# Tuning a minibinder for nucleotide-binding protein NE2248

The target is nucleotide-binding protein NE2248.

Target sequence: MPSFDIVSEVDKQEIRNAVDQLNKEVSTRFDFKGSDARAEQTDYELYLYADDEFKLGQVMDILMTKFTKREIDVRCLEKGQTEKISGNKVKQKVTVKTGVESDLAKKIIKLVKDSKLKVQASIQGEVVRVTGAKRDILQEAIQLVKGSITELPLQFRNFRD

Starting binder: SGEDEGLNLEELLDRRYERLWRFLQEIYRDAKARGRASEQFEASFRFLEEQNEEYWRRRRASQ

Predicted structure:
């Protein structure tokens, strides 16, 4: 029976590449000279550093441009609270969200059910699997989800007959 | 940077958001011109456009 998965994946290496580009730009810009501005990455968690909150916002802006240029959808970014650290500098955690979490998965399942399309949707770990009799009906489900679920980037993968 | 001298915090934030939005628009136009604007990329840019519109709506309301 034809199926596909609804996923929300972000490539960690592309995150690394964008962070490296951020750090290179900050290291060469005159307005950051002598500052502690930088970004660090551990898996899907980013830590932005700057000498004050305004500079921290500029670091965030650079992150967004590097993500956008590398086609990493900024809707995946979740900003933490700004923290003061030693020397009156600032730090901010930014999480790169991945996977279709339970609340979003339930929203997708309800959307598909309410549509009356002849498909079945179920939670499979961090993905939503959609099964139906024909590829045409699956494509209708894809368009429905794309048009209605906008809070997180979604990809449609693992197509099977 | 000398163009920012004498600005208050709100004006500095306005300048920051104007700069960010200009860079994002250039990235988007370049991707479109090269045939590389996927559906996900366009959705991401609409989100950024909405955020930019929200900033200016709130900024105008605070005056």
């Amino acid at each position: 029976m034809p199926s596909f998965d609804i996923v929300s994946e972000v490539d960690k290496q592309e995150i690394r590449n964008a962070v490296d580009q951020l750090n290179k730009e900050v290291s060469t810009r005159f307005d950051f000279k002598g500052s502690d501005a930088r970004a660090e990455q551990t898996d899907y968690e980013l830590y932005l550093y700057a000498d004050d909150e305004f500079k921290l916002g500029q670091v965030m802006d650079i992150l967004m441009t590097k993500f956008t240029k590398r086609e990493i959808d900024v809707r995946c970014l979740e900003k933490g609270q700004t923290e003061k650290i030693s020397g009156n500098k600032v730090k901010q955690k930014v999480t790169v969200k991945t996977g279709v979490e339970s609340d979003l998965a339930k929203k997708i399942i309800k959307l598909v059910k309410d549509s009356k399309l002849k498909v079945q949707a179920s939670i499979q770990g961090e993905v939503v699997r959609v099964t139906g009799a024909k590829r045409d009906i699956l494509q209708e489900a894809i368009q429905l989800v794309k048009g209605s679920i906008t809070e997180l980037p979604l990809q449609f993968r693992n197509f099977r007959d | 940077s000398g163009e920012d001298e004498g600005l208050n915090l709100e004006e500095l934030l306005d300048r920051r958001y104007e700069r960010l939005w200009r860079f994002l628009q250039e990235i988007y136009r370049d991707a479109k011109a090269r045939g590389r604007a996927s559906e996900q990329f366009e959705a991401s840019f609409r989100f950024l456009e909405e955020q930019n519109e929200e900033y200016w709506r709130r900024r105008r309301a605070s005056q």

All structures here are predicted, and every verdict on binding is computed from them rather than measured.

## Round 1

What does p.Ser38Tyr, in the binder's connecting loop, do?

Result: Predicted affinity falls sharply. Ser38 only grazes target Glu71, and with tyrosine the binder cannot be placed reliably. The loop may lack room for a ring.

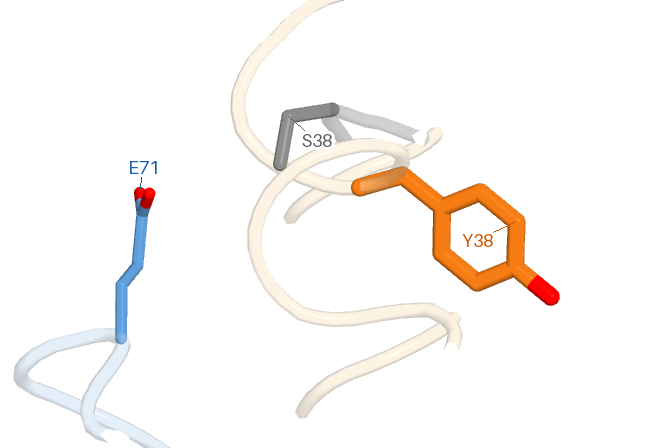
p.Ser38Tyr is laid onto the earlier pose near target Glu71, with the old side chain gray, the new one orange and the target residue blue. Here and below, any dashes link polar atoms that lie close in one sampled model; a bond that most other predictions lack is treated as absent in the text.

## Round 2

Does reversing a charge in that loop with p.Arg36Glu matter?

Result: The replacement is predicted to be harmless, with no clear gain. Either side chain merely brushes target Glu71, although binder Ser38 now hydrogen-bonds to it. The starting design remains the baseline.

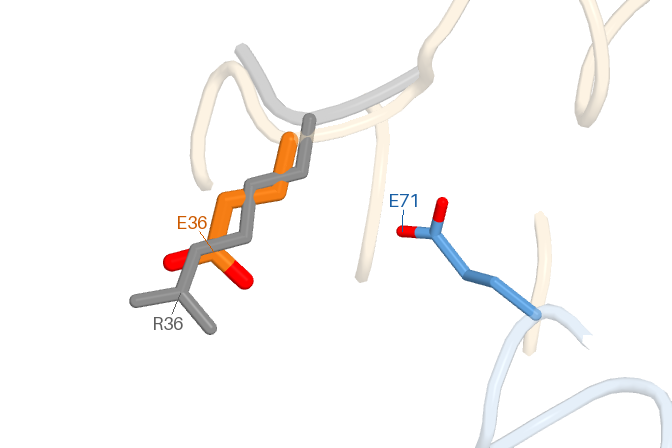
p.Arg36Glu is shown beside target Glu71.

## Round 3

How does p.Leu12Phe fare on the binder's first helix?

Result: It badly underperforms in silico. Leu12 rests against target Phe54, whereas the variant has no dependable docking arrangement. Aromatic rings can stack, but this one may be too bulky for its position.

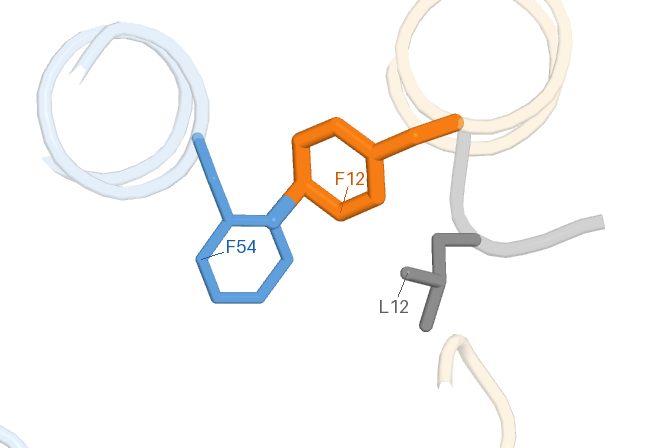
p.Leu12Phe is shown with target Phe54.

## Round 4

What if the binder loop takes p.Arg36Leu?

Result: The design ranks far lower. Arg36 hardly meets target Glu71, yet leucine leaves the binding mode uncertain. Since glutamate is tolerated, the position probably needs polarity more than a particular charge.

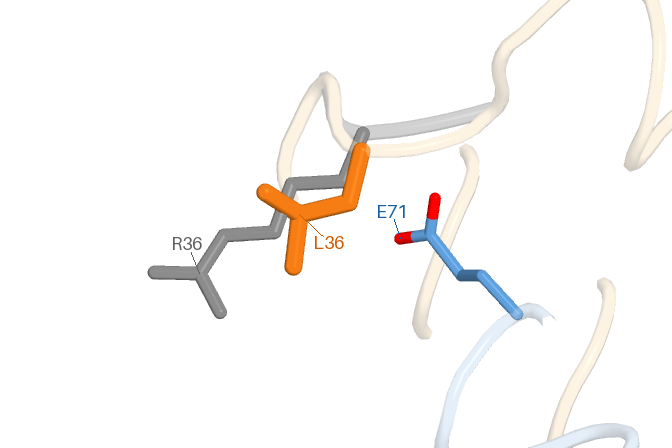
p.Arg36Leu is overlaid on the earlier pose near target Glu71.

## Round 5

What follows from p.Phe41Asp on the binder's second helix?

Result: Predicted affinity is much lower. Phe41 lies against target Thr68, and no convincing complex forms with aspartate. A short, charged side chain is probably costly to bury where the ring sat.

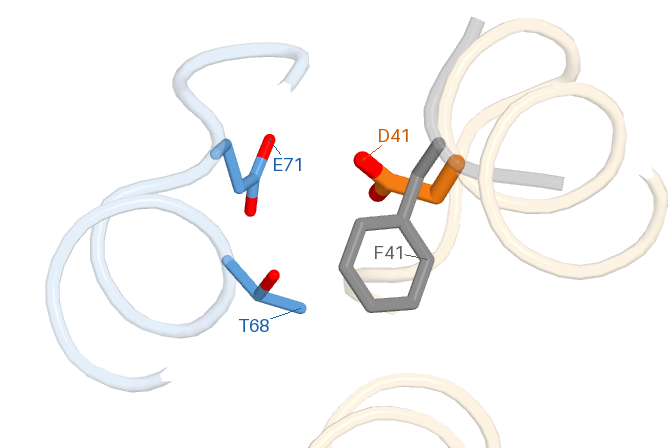
p.Phe41Asp is laid onto the earlier pose with target Thr68 and Glu71.

## Round 6

How does the neighboring replacement p.Gln40Val compare?

Result: It is predicted to be very harmful. Gln40 contacts target Pro153 and hydrogen-bonds to target Gln155, while the variant's placement is unresolved. Valine's shorter reach and lack of an amide may both matter.

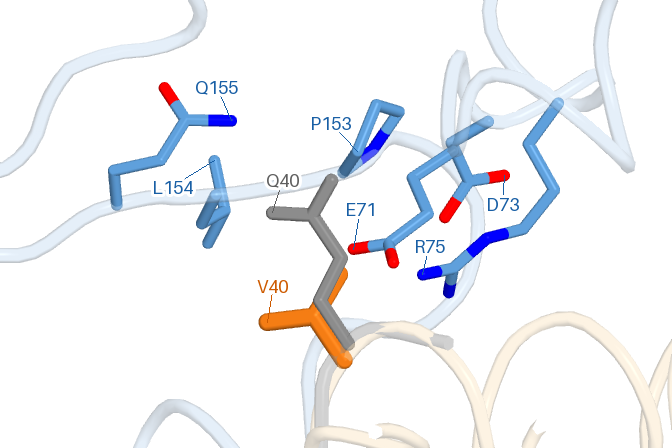
p.Gln40Val is overlaid on the earlier pose among target Glu71, Asp73, Arg75, Pro153, Leu154 and Gln155.

## Round 7

What happens with p.Glu39Ala on the same helix?

Result: Predicted affinity falls steeply. Glu39 forms a salt bridge with target Lys146, which alanine cannot do, and the model no longer settles on a trustworthy complex. The charge pair likely helps anchor this helix.

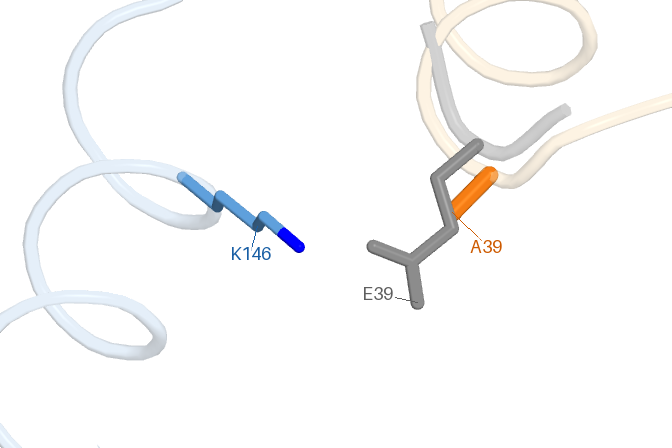
p.Glu39Ala is laid onto the earlier pose beside target Lys146.

## Round 8

Does p.Asp4Tyr, in the binder's N-terminal loop, make a difference?

Result: It outperforms the start in silico and becomes the baseline. Asp4 has no lasting contact with the target, but Tyr4 settles against target Phe54. Its ring plausibly covers nonpolar surface that a carboxylate suits poorly.

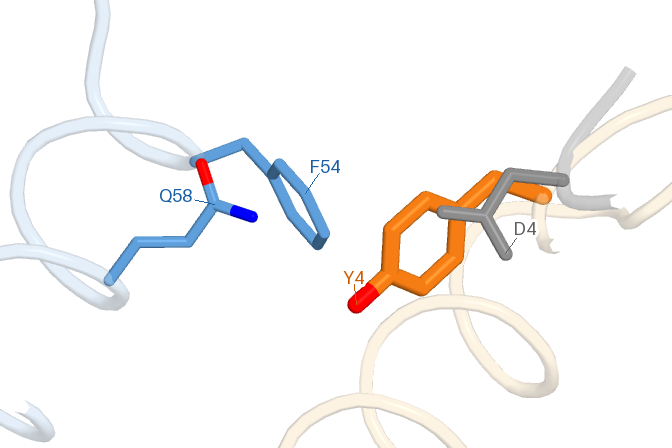
p.Asp4Tyr is shown with target Phe54 and Gln58.

## Round 9

What about a different ring there, p.Tyr4His?

Result: The variant ranks lower, so Tyr4 stays. The contact with target Phe54 disappears, although binder Gln40 picks up one with target Asp73. Histidine, smaller and more polar, seems a poorer partner for the phenyl ring.

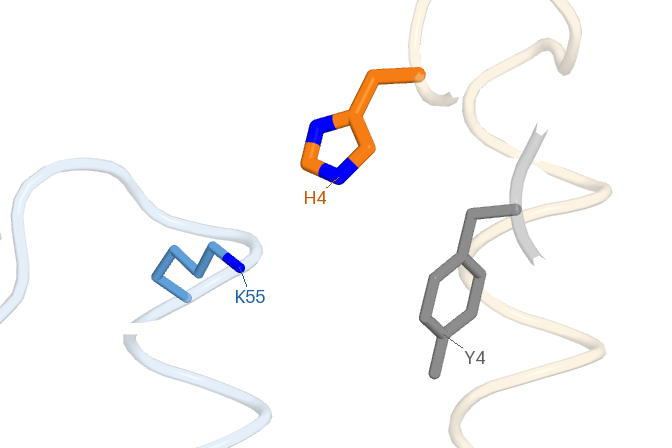
p.Tyr4His is shown near target Lys55, with the old binder laid onto the new pose.

## Round 10

How does the binder's first helix respond to p.Glu10Ala?

Result: Predicted affinity is far lower. Glu10 has no consistent partner on the target, yet with alanine the complex cannot be modelled with confidence. The contacts do not explain this.

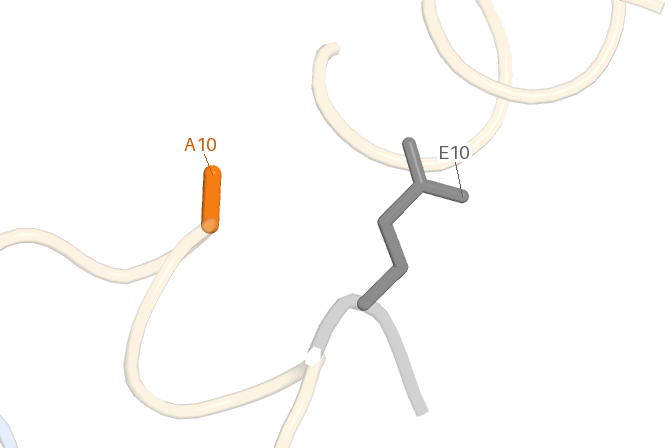
p.Glu10Ala is overlaid on the earlier pose, with no target residue near enough to draw.

## Round 11

What does p.Leu12Ala do on that helix?

Result: Predicted affinity rises, and Ala12 joins Tyr4 in the baseline. Like leucine, alanine touches target Phe54, and binder Arg16 gains a hydrogen bond to that residue's backbone. Together with round 3, this suggests that less bulk lets the helix seat better.

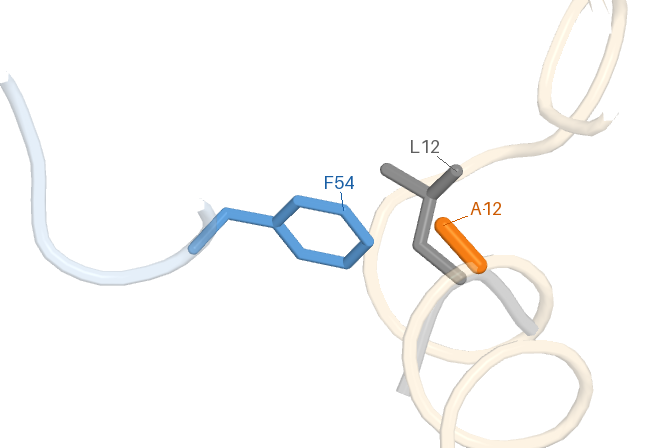
p.Leu12Ala is shown against target Phe54.

## Round 12

Farther along the helix, what comes of p.Ile27Trp?

Result: It underperforms in silico by a wide margin. Ile27 spans target Thr65, Thr68 and Lys69, but tryptophan keeps only Lys69, which binder Phe23 now also meets. Binder Leu24 loses target Thr65, while binder Arg16 leaves target Gln58 and moves its hydrogen bond from the backbone of target Phe54 to that of Gly57. The large indole apparently disturbs the fit along the helix.

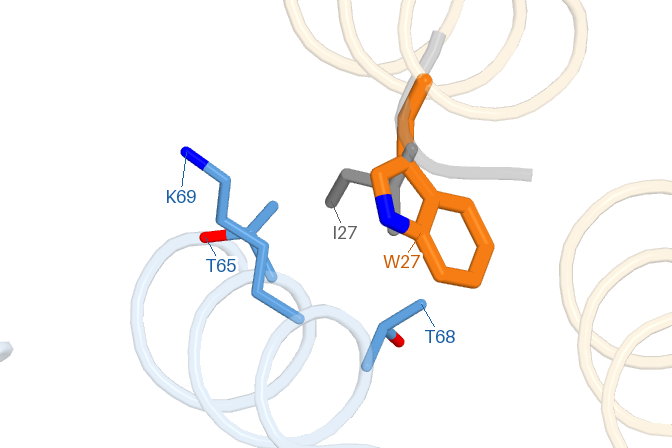
p.Ile27Trp is shown with target Thr65, Thr68 and Lys69.

## Round 13

How does adding a charge to the first helix with p.Leu13Lys turn out?

Result: The replacement is predicted to be helpful and enters the baseline. Both side chains lean on target Phe54, so the contacts leave the gain unexplained. Lysine's hydrocarbon stem may preserve the packing while its tip faces water.

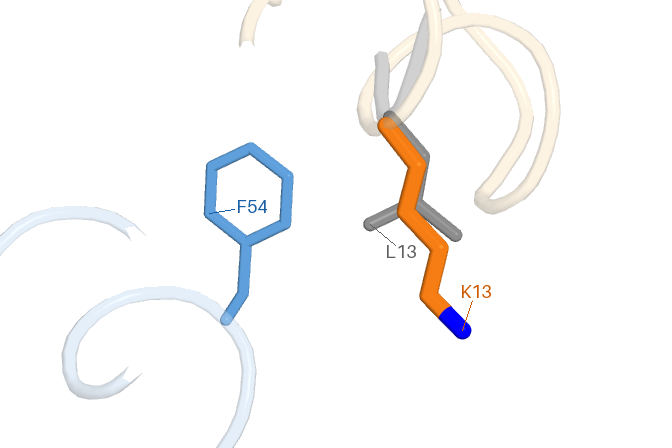
p.Leu13Lys is shown beside target Phe54.

## Round 14

Does the extra hydroxyl of p.Phe23Tyr, on the same helix, change anything?

Result: Predicted affinity holds about level, and the baseline keeps Phe23. Either ring sits against target Thr65, and the hydroxyl appears to add nothing.

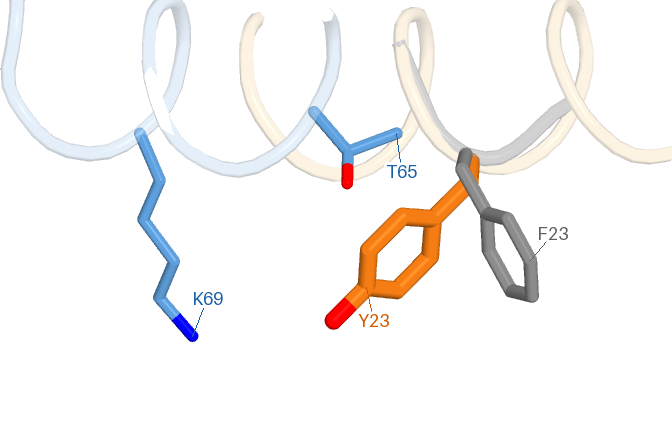
p.Phe23Tyr is shown with target Thr65 and Lys69.

## Round 15

Where does p.Leu48Tyr, on the second helix, rank?

Result: It ranks much lower. Tyrosine retains leucine's contact with target Val74, reaches target Met64 and hydrogen-bonds to target Thr68. These additions do not account for the drop, though crowding or burial of the hydroxyl might.

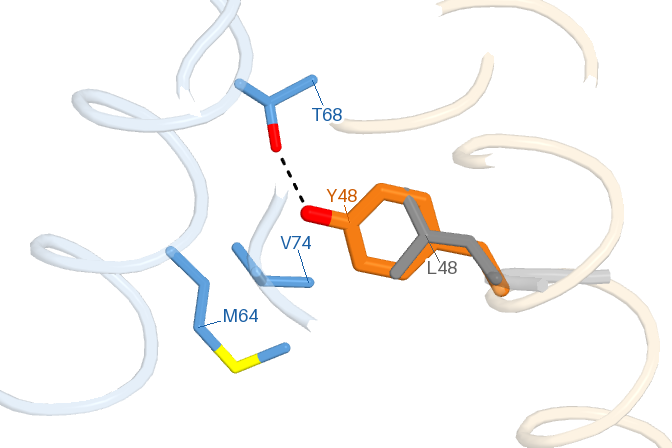
p.Leu48Tyr is shown among target Met64, Thr68 and Val74.

## Round 16

What is the effect of p.Ser44Glu, one helical turn earlier?

Result: It is predicted to be strongly harmful. Ser44 skims target Asp73, Val74 and Arg75. With glutamate the binder shifts, and the new side chain forms a salt bridge with target Lys69 while approaching the like-charged target Glu25. Binder Lys13, Gln40 and Phe47 lose their respective contacts with target Phe54, Gln155 and Val74. A longer, acidic side chain probably fits poorly beside Asp73.

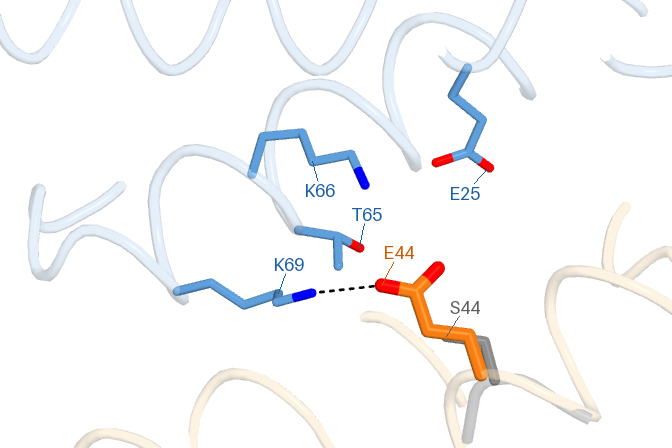
p.Ser44Glu is shown with target Glu25, Thr65, Lys66 and Lys69, with the old binder laid onto the new pose.

## Round 17

How does p.Leu24His play out on the first helix?

Result: Predicted affinity falls a long way. Leucine covers target Thr65 and Thr68, whereas histidine trades Thr65 for target Met64 and adds a hydrogen bond to Thr68. Binder Arg16 gains packing against target Asp61 but loses its bond to the target Phe54 backbone. Binder Ile27 parts from target Thr65, and binder Gln40 loses its bond to target Gln155. A polar ring here seems to unsettle both helices.

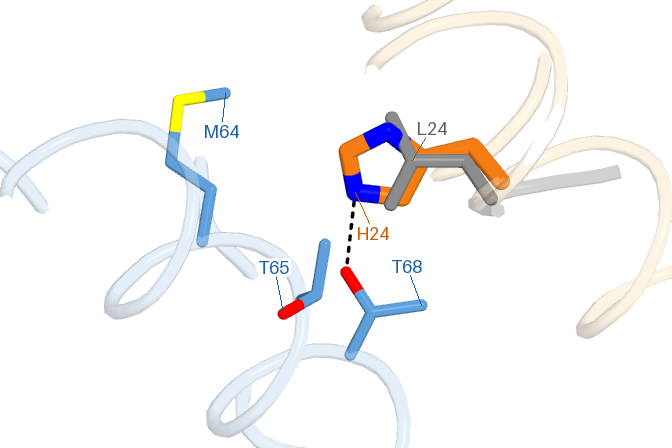
p.Leu24His is shown with target Met64, Thr65 and Thr68.

## What this target wants

The best design carries p.Asp4Tyr/p.Leu12Ala/p.Leu13Lys. Its predicted affinity is far higher than the start's, and its interface is modelled with confidence.

Final binder: SGEYEGLNLEEAKDRRYERLWRFLQEIYRDAKARGRASEQFEASFRFLEEQNEEYWRRRRASQ

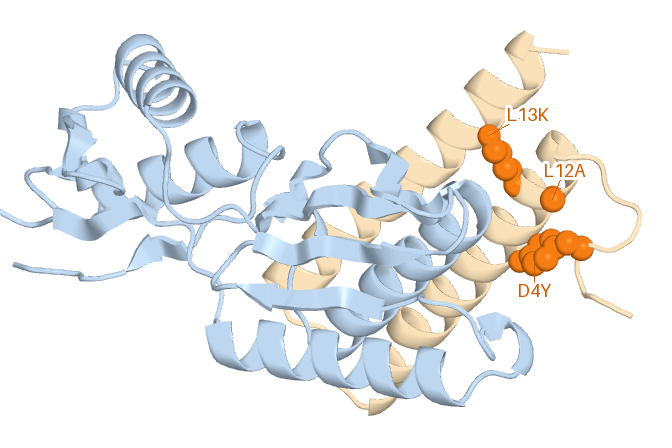
The whole final complex shows the target in pale blue and the binder in pale orange, with side chains that differ from the start as orange spheres.

Around target Phe54, the predictions favor tyrosine at binder position 4, a small side chain at 12 and lysine at 13. Binder Arg16 completes this patch, bonding to the Phe54 backbone and pairing with target Asp61.

Along the target surface from Thr65 to Arg75, they favor nonpolar packing by binder Phe23, Leu24, Ile27, Phe41, Phe47 and Leu48, with tyrosine acceptable at 23. The preferred polar anchors are binder Glu39, facing target Lys146, and binder Gln40, facing target Gln155. The models also favor keeping binder Glu10, a polar residue at 36 and small serines at 38 and 44.

They disfavor large rings at binder positions 12, 27, 38 and 48, histidine at 24, and acids at 41 and 44. Where a replacement disturbs the existing fit, a new hydrogen bond or salt bridge is not predicted to make up for it.